# Fitting a helical minibinder to FabZ

One valine on a strand of the target met the binder in two ways, through a backbone hydrogen bond and through nonpolar packing. It belonged to FabZ, a 3-hydroxyacyl-[acyl-carrier-protein] dehydratase from Planctomycetota, and its partner was a 63-residue minibinder. Every structure and outcome here was computed, and none was measured at the bench.

Our target: MRFELIDRVIELEENNIRALKTVTSAEEYLGDHFPGFPVLPGVMMLETLVQAGRKLTDALPQSPTMPLVVKEVRNLKYGNMVKPGQTLEVEVTLKKAEQDKYDFTGVGTVDGQVAVKGRFTLIPLDQAE

Our starting binder: GVKELIEEIKKLKEKRPDIYPYNANLMILGAYSSSKDPEDRKILKELNKEVFKEILEKYKKNQ

Here is the predicted structure of the unmutated complex.
Amino acid sequence: MRFELIDRVIELEENNIRALKTVTSAEEYLGDHFPGFPVLPGVMMLETLVQAGRKLTDALPQSPTMPLVVKEVRNLKYGNMVKPGQTLEVEVTLKKAEQDKYDFTGVGTVDGQVAVKGRFTLIPLDQAE
Amino acid sequence: GVKELIEEIKKLKEKRPDIYPYNANLMILGAYSSSKDPEDRKILKELNKEVFKEILEKYKKNQ
């Protein structure tokens, strides 16, 4: 069973996507089980950015055929927590696509306030080894 | 620490097989990016390689 976080895509352009995720109790529950890791809203917020990035690559003319995995995360910053019932708006920009390596910047906001931002790199699964 | 993270990943796998192993990939990278201990970083990289293998196996089962 696939886990989809994105509830709705607002805008999808060649190298930019804006999307929405309403946070549920299931995501908050996971945070209670990861001591020493960012609060569940942080990890789930980052996952939301990554899934938006995957949707953006799926829309490319030469979309990858293998699942994409996260190779690297850089400059990760967390802001305000996102509670169940709140909606996270994400905007993810494809900065570079070179030999199936996809570099993104992403920001997630709640009520106009930054909740997560960072840079991440996706690569095809068969290149992850 | 890394030992606690490993236990939480095991719990994630049991309780939420729908988001495992993709979420574990992010948990490991998050811990890796914040760790300064070379031994912990080495363990985290090995863990992520195992998670990638599970992602591949899940993909193969679906085609």

That valine was Val70. From the binder's second helix, Asn25 bonded to its backbone while Leu26 and Leu29 leaned against it. The first helix lay over the target's His33 and Phe34, and the third covered its Val69 and Leu125. Each design was made from the running best, initially this starting binder.

## Design 1: E8Y

The predicted consequence of E8Y for complex formation was no real difference. On the first helix, Glu8 had touched the target's His33 and Phe34, whereas tyrosine reached only Phe34. Pairing aromatic rings apparently added little, and the starting binder stayed.

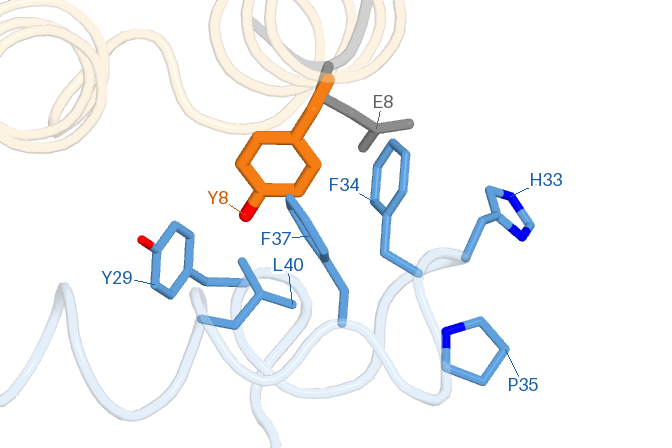
E8Y near the target's His33, Phe34 and Phe37, with the old side chain gray, the new one orange and target residues blue. Throughout, dashed lines are the polar contacts of just the one model drawn; some don't hold up in repeat predictions, and the text doesn't count them.

## Design 2: G30E

As a result of G30E, predicted affinity increased. Gly30, on the second helix, had made no lasting contact. Glutamate reached the target's Leu76 and Tyr78 and hydrogen-bonded to the tyrosine, probably filling space that glycine left empty. This became the running best.

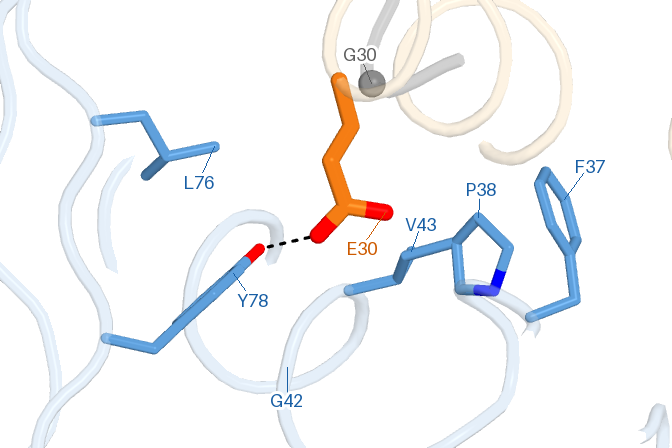
G30E beside the target's Val43, Leu76 and Tyr78.

## Design 3: D18N

It seemed that D18N left modelled affinity about where it was. This binder loop position grazed the target's Arg2 and Phe3 as aspartate, and Met1 and Phe3 as asparagine. So peripheral a charge probably mattered little, and the mutation was dropped.

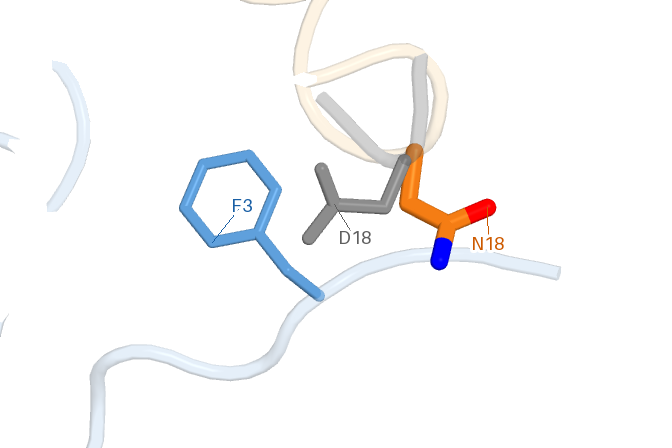
D18N near the target's Phe3.

## Design 4: K11L

The K11L variant was predicted to bind about as strongly as the running best. Neither lysine nor leucine at this first-helix position kept hold of the target, so the extra hydrophobicity presumably found no partner. Lys11 stayed.

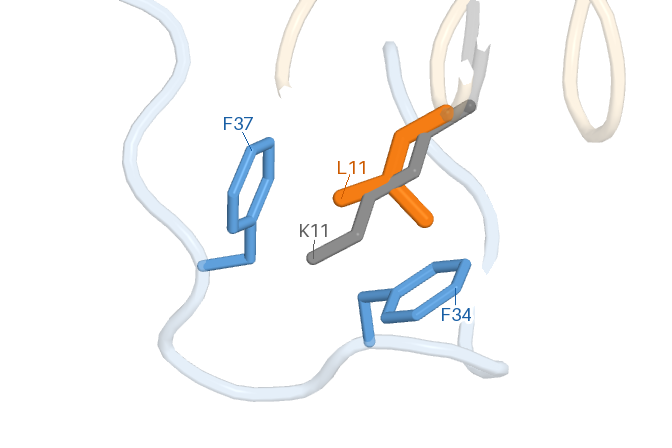
K11L with the target's Phe34 and Phe37.

## Design 5: N25F

In the model, the N25F variant engaged the target far less strongly than the running best did. Asn25 had bonded to the backbone of the target's Val70, and the variant could not be placed reliably. Phenylalanine's side chain offered no hydrogen bond and may also have crowded the strand. Asn25 was kept.

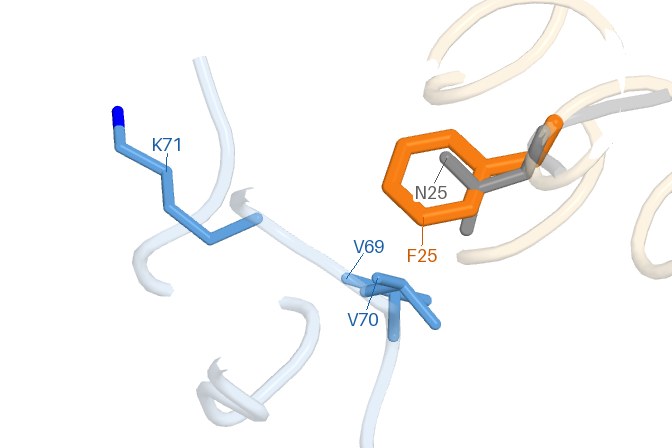
N25F laid onto the earlier design's pose, beside the target's Val69, Val70 and Lys71.

## Design 6: L5Q

For L5Q, the computed consequence was a loss in binding. Neither residue at this first-helix position steadily touched the target. Elsewhere, binder Leu12 gained target Phe37, and binder Leu26 lost target Val50. Polar glutamine may have disturbed the binder's own packing, though the contacts left the cause open. Leu5 stayed.

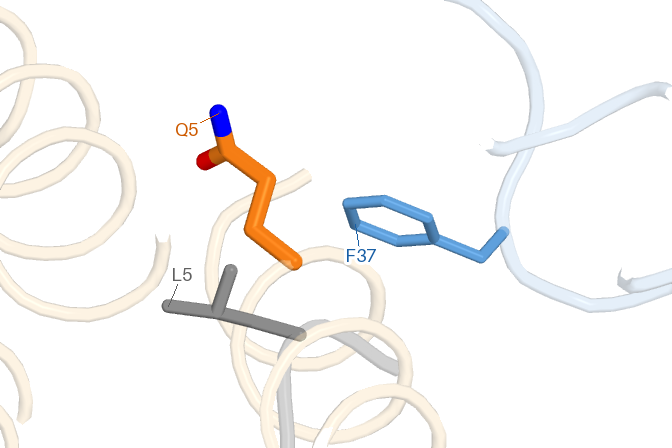
L5Q with the target's Phe37.

## Design 7: E8F and R16Q

With E8F and R16Q together, predicted affinity decreased. Glu8 had no stable contact in the running best, and phenylalanine reached the target's Phe34. In the binder's loop, glutamine gave up arginine's faint touch on target Tyr29. Those small shifts explained little, and the pair was discarded without either mutation being isolated.

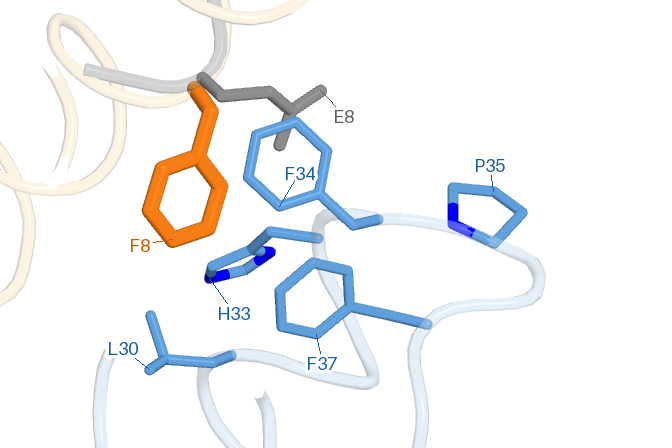
E8F near the target's His33, Phe34 and Phe37.

## Design 8: L26M and F52W

L26M and F52W appeared to leave modelled affinity far lower. Binder Leu26 had nestled among the target's Leu46, Glu47, Val50 and Val70, while Phe52, on the third helix, had covered its Val69, Ala128 and Glu129. No dependable arrangement emerged for the variant, which was dropped. Methionine's different shape, tryptophan's bulk or both could have spoiled the fit.

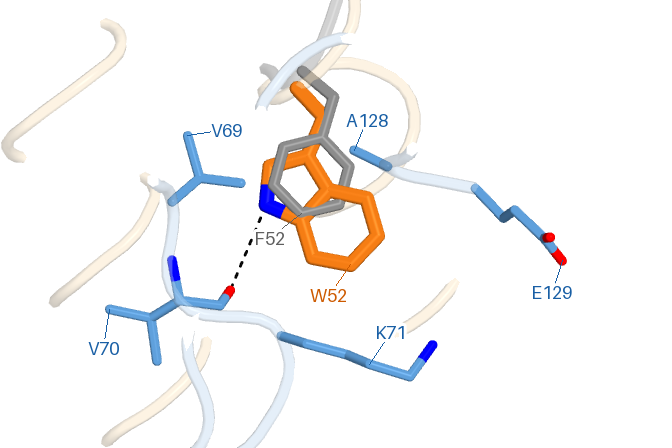
F52W beside the target's Val69, Ala128 and Glu129.

## Design 9: Y22R and M27Y

The variant with Y22R and M27Y, both on the second helix, was expected to bind less strongly than the running best. Tyr22 had rested against the target's Arg2. Its replacement bonded to the backbone of target Leu68 but came close to target Arg54. At position 27, tyrosine kept methionine's contact with target Val43 and added Val39. Repulsion between the arginines may have outweighed these additions, but the mutations were not separated. Neither was kept.

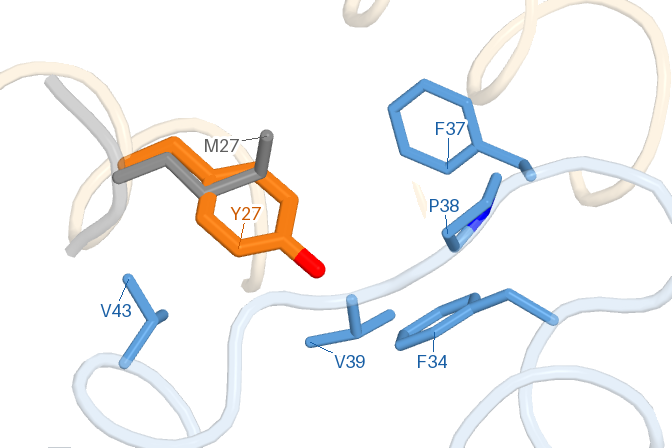
M27Y near the target's Phe37, Val39 and Val43.

## Design 10: F52D

As modelled, the F52D variant engaged the target much less strongly than the running best did. The ring had lain against the target's Val69, Ala128 and Glu129, and with aspartate the binder's placement became uncertain. A short acid probably suited neither the nonpolar surface nor the nearby glutamate. It was rejected.

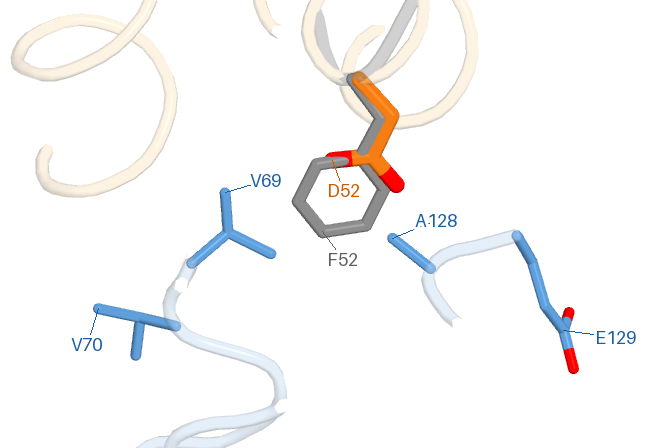
F52D laid onto the earlier design's pose, near the target's Val69, Ala128 and Glu129.

## Design 11: E30M and F52I

The predicted consequence of E30M with F52I was a gain in binding. Methionine surrendered glutamate's hydrogen bond but still touched the target's Leu76 and Tyr78, and added Val43 and Leu46, suggesting a largely hydrophobic pocket. Isoleucine retained target Val69 and Ala128 while losing Glu129. Neither mutation could claim the credit alone, and both entered the running best.

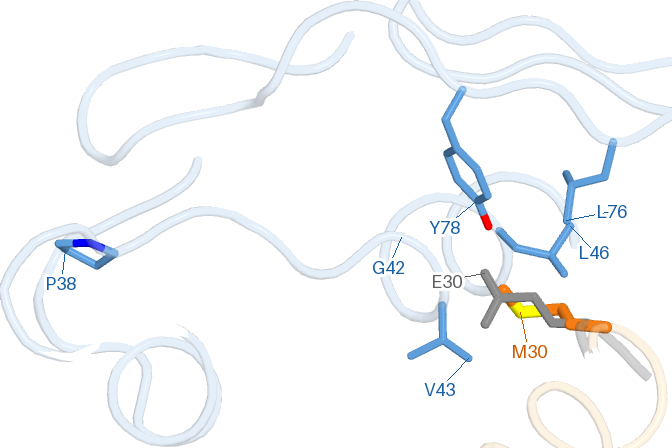
E30M among the target's Val43, Leu46, Leu76 and Tyr78.

## Design 12: L26W

As a result of L26W, computed affinity fell sharply. Leucine had fitted between the target's Val70 and the helix bearing Leu46, Glu47 and Val50. Tryptophan gave no trustworthy complex, most likely because its double ring was too large for that space. Leu26 remained.

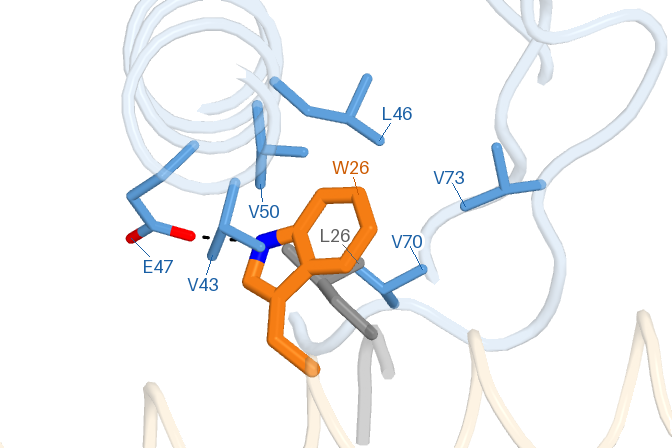
L26W among the target's Leu46, Glu47, Val50 and Val70.

## Design 13: L56I and Y59R

It seemed that L56I and Y59R left predicted affinity much lower. Both third-helix positions still touched the target's Leu125, and arginine kept Pro67, but tyrosine's contact with Met66 disappeared. Binder Ile55 also lost target Val69, and binder Asn25 lost its bond to target Val70. The pair may have shifted the binder along the strand, and it was discarded.

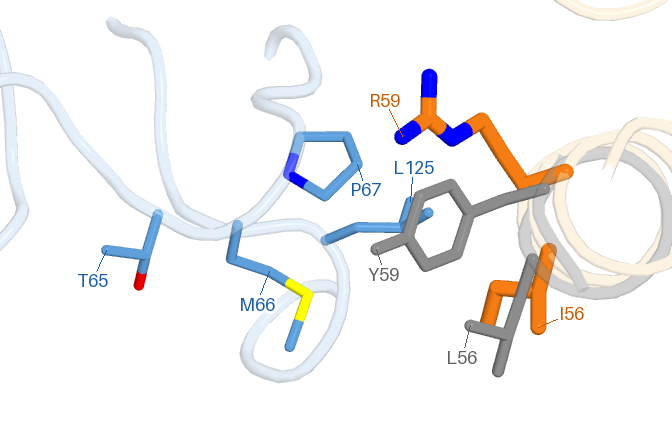
L56I and Y59R beside the target's Met66, Pro67 and Leu125.

## Design 14: I55M and Y59A

The variant with I55M and Y59A was predicted to bind less strongly than the running best. Methionine preserved isoleucine's contacts with the target's Val69 and Leu125, but alanine merely brushed Leu125 where tyrosine had also covered Met66 and Pro67. Losing the ring plausibly outweighed gains elsewhere, including a salt bridge from binder Arg16 to target Glu28, although methionine may have contributed. Neither mutation was retained.

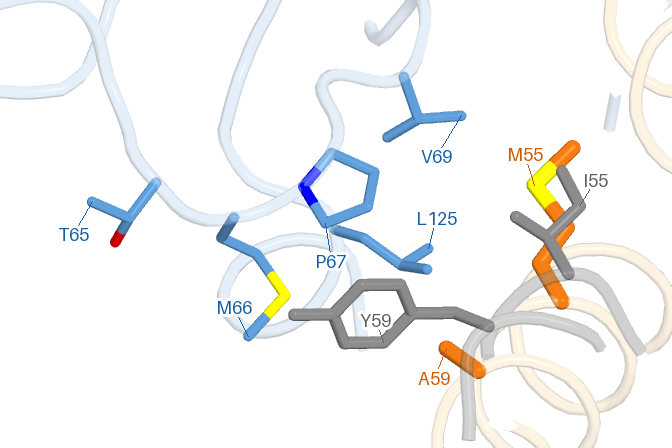
I55M and Y59A with the target's Met66, Pro67, Val69 and Leu125.

## Design 15: R16A and L56K

In the prediction, the variant with R16A and L56K engaged the target about as strongly as the running best did. Alanine lost arginine's glancing contacts with the target's Phe3, Glu28 and Tyr29. Lysine kept leucine's contact with target Leu125 and bonded to the backbone of Ala128, while binder Ile52 slipped off target Val69. Gains and losses may have cancelled, and the running best stood.

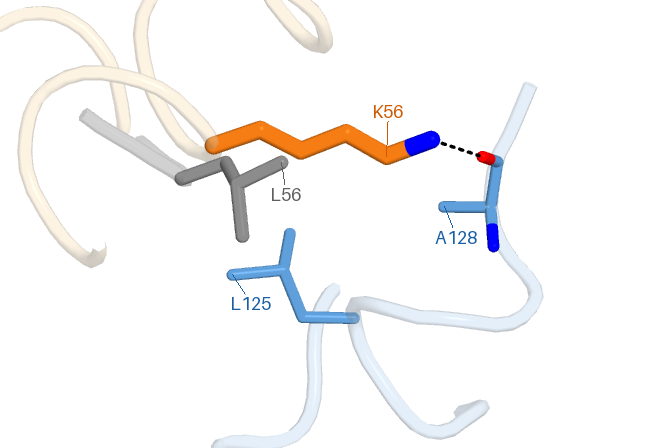
L56K near the target's Leu125 and Ala128.

## Design 16: L56K

For L56K alone, the computed consequence was a gain in binding. Like leucine, lysine lay against the target's Leu125, and it added a hydrogen bond to the backbone of Ala128. A hydrocarbon stem with an amino tip seemed suited to both jobs, and the comparison suggested that R16A had previously offset the benefit. L56K joined the running best.

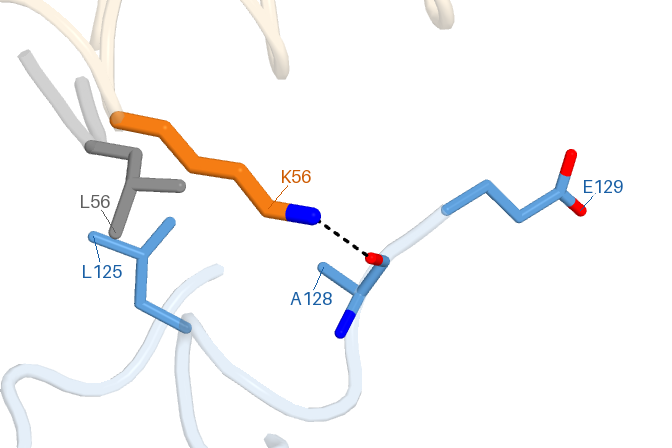
L56K beside the target's Leu125, Ala128 and Glu129.

## Design 17: M30Y and K56P

With M30Y and K56P, predicted affinity decreased steeply. Binder Met30 had sat among the target's Gly42, Val43, Leu46, Leu76 and Tyr78, and binder Lys56 had held its Leu125 and Ala128. The variant found no convincing placement and was dropped. Tyrosine might have overfilled the pocket, and proline might have kinked the third helix.

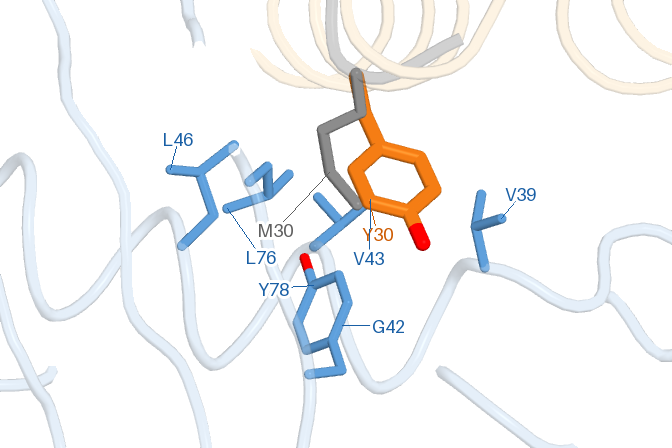
M30Y among the target's Gly42, Val43, Leu46, Leu76 and Tyr78.

## Design 18: N23L

N23L appeared to leave modelled affinity where it was. On the second helix, asparagine had skimmed the target's Val43, Met44 and Glu47, whereas leucine settled against these and Phe3. The contacts did not explain why closer packing brought no benefit, and Asn23 stayed.

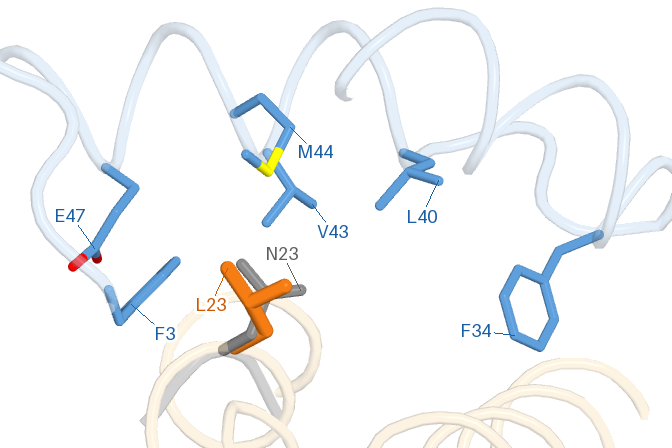
N23L near the target's Phe3, Val43, Met44 and Glu47.

## G30M, F52I and L56K together

The overall best was design 16, which differed from the start by G30M, F52I and L56K. It was predicted to bind far more strongly than the starting binder, with a confidently modelled interface.

Its sequence: GVKELIEEIKKLKEKRPDIYPYNANLMILMAYSSSKDPEDRKILKELNKEVIKEIKEKYKKNQ

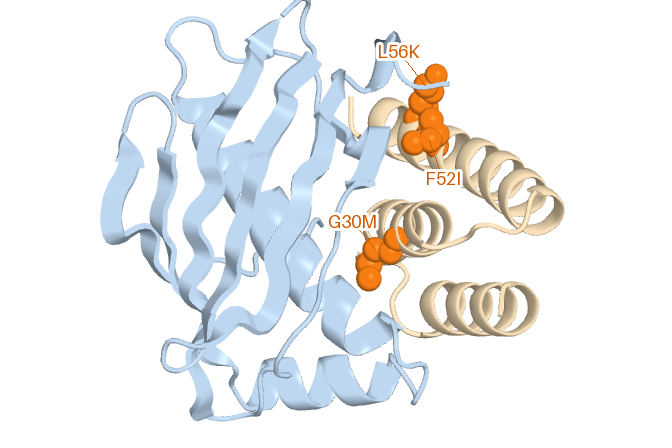
The final complex, with the target pale blue, the binder pale orange and the side chains from G30M, F52I and L56K as orange spheres.

So what did this target want? On the binder's second helix, the predictions favored asparagine at 25 for the backbone of target Val70, leucine at 26 for the adjoining hollow, and a long, flexible side chain at 30, such as methionine, reaching target Leu76 and Tyr78.

On the third helix, they favored nonpolar residues at 52 and 55 over target Val69, lysine at 56 spanning target Leu125 and Ala128, and tyrosine at 59 against target Met66 and Pro67. They also supported keeping binder Leu5 and probably Arg16.

The predictions argued against large rings at 25 or 26 and an acid at 52. Less certainly, since these came in pairs, they disfavored arginine at 22, tyrosine at 30, tryptophan at 52, proline at 56 and removal of the ring at 59.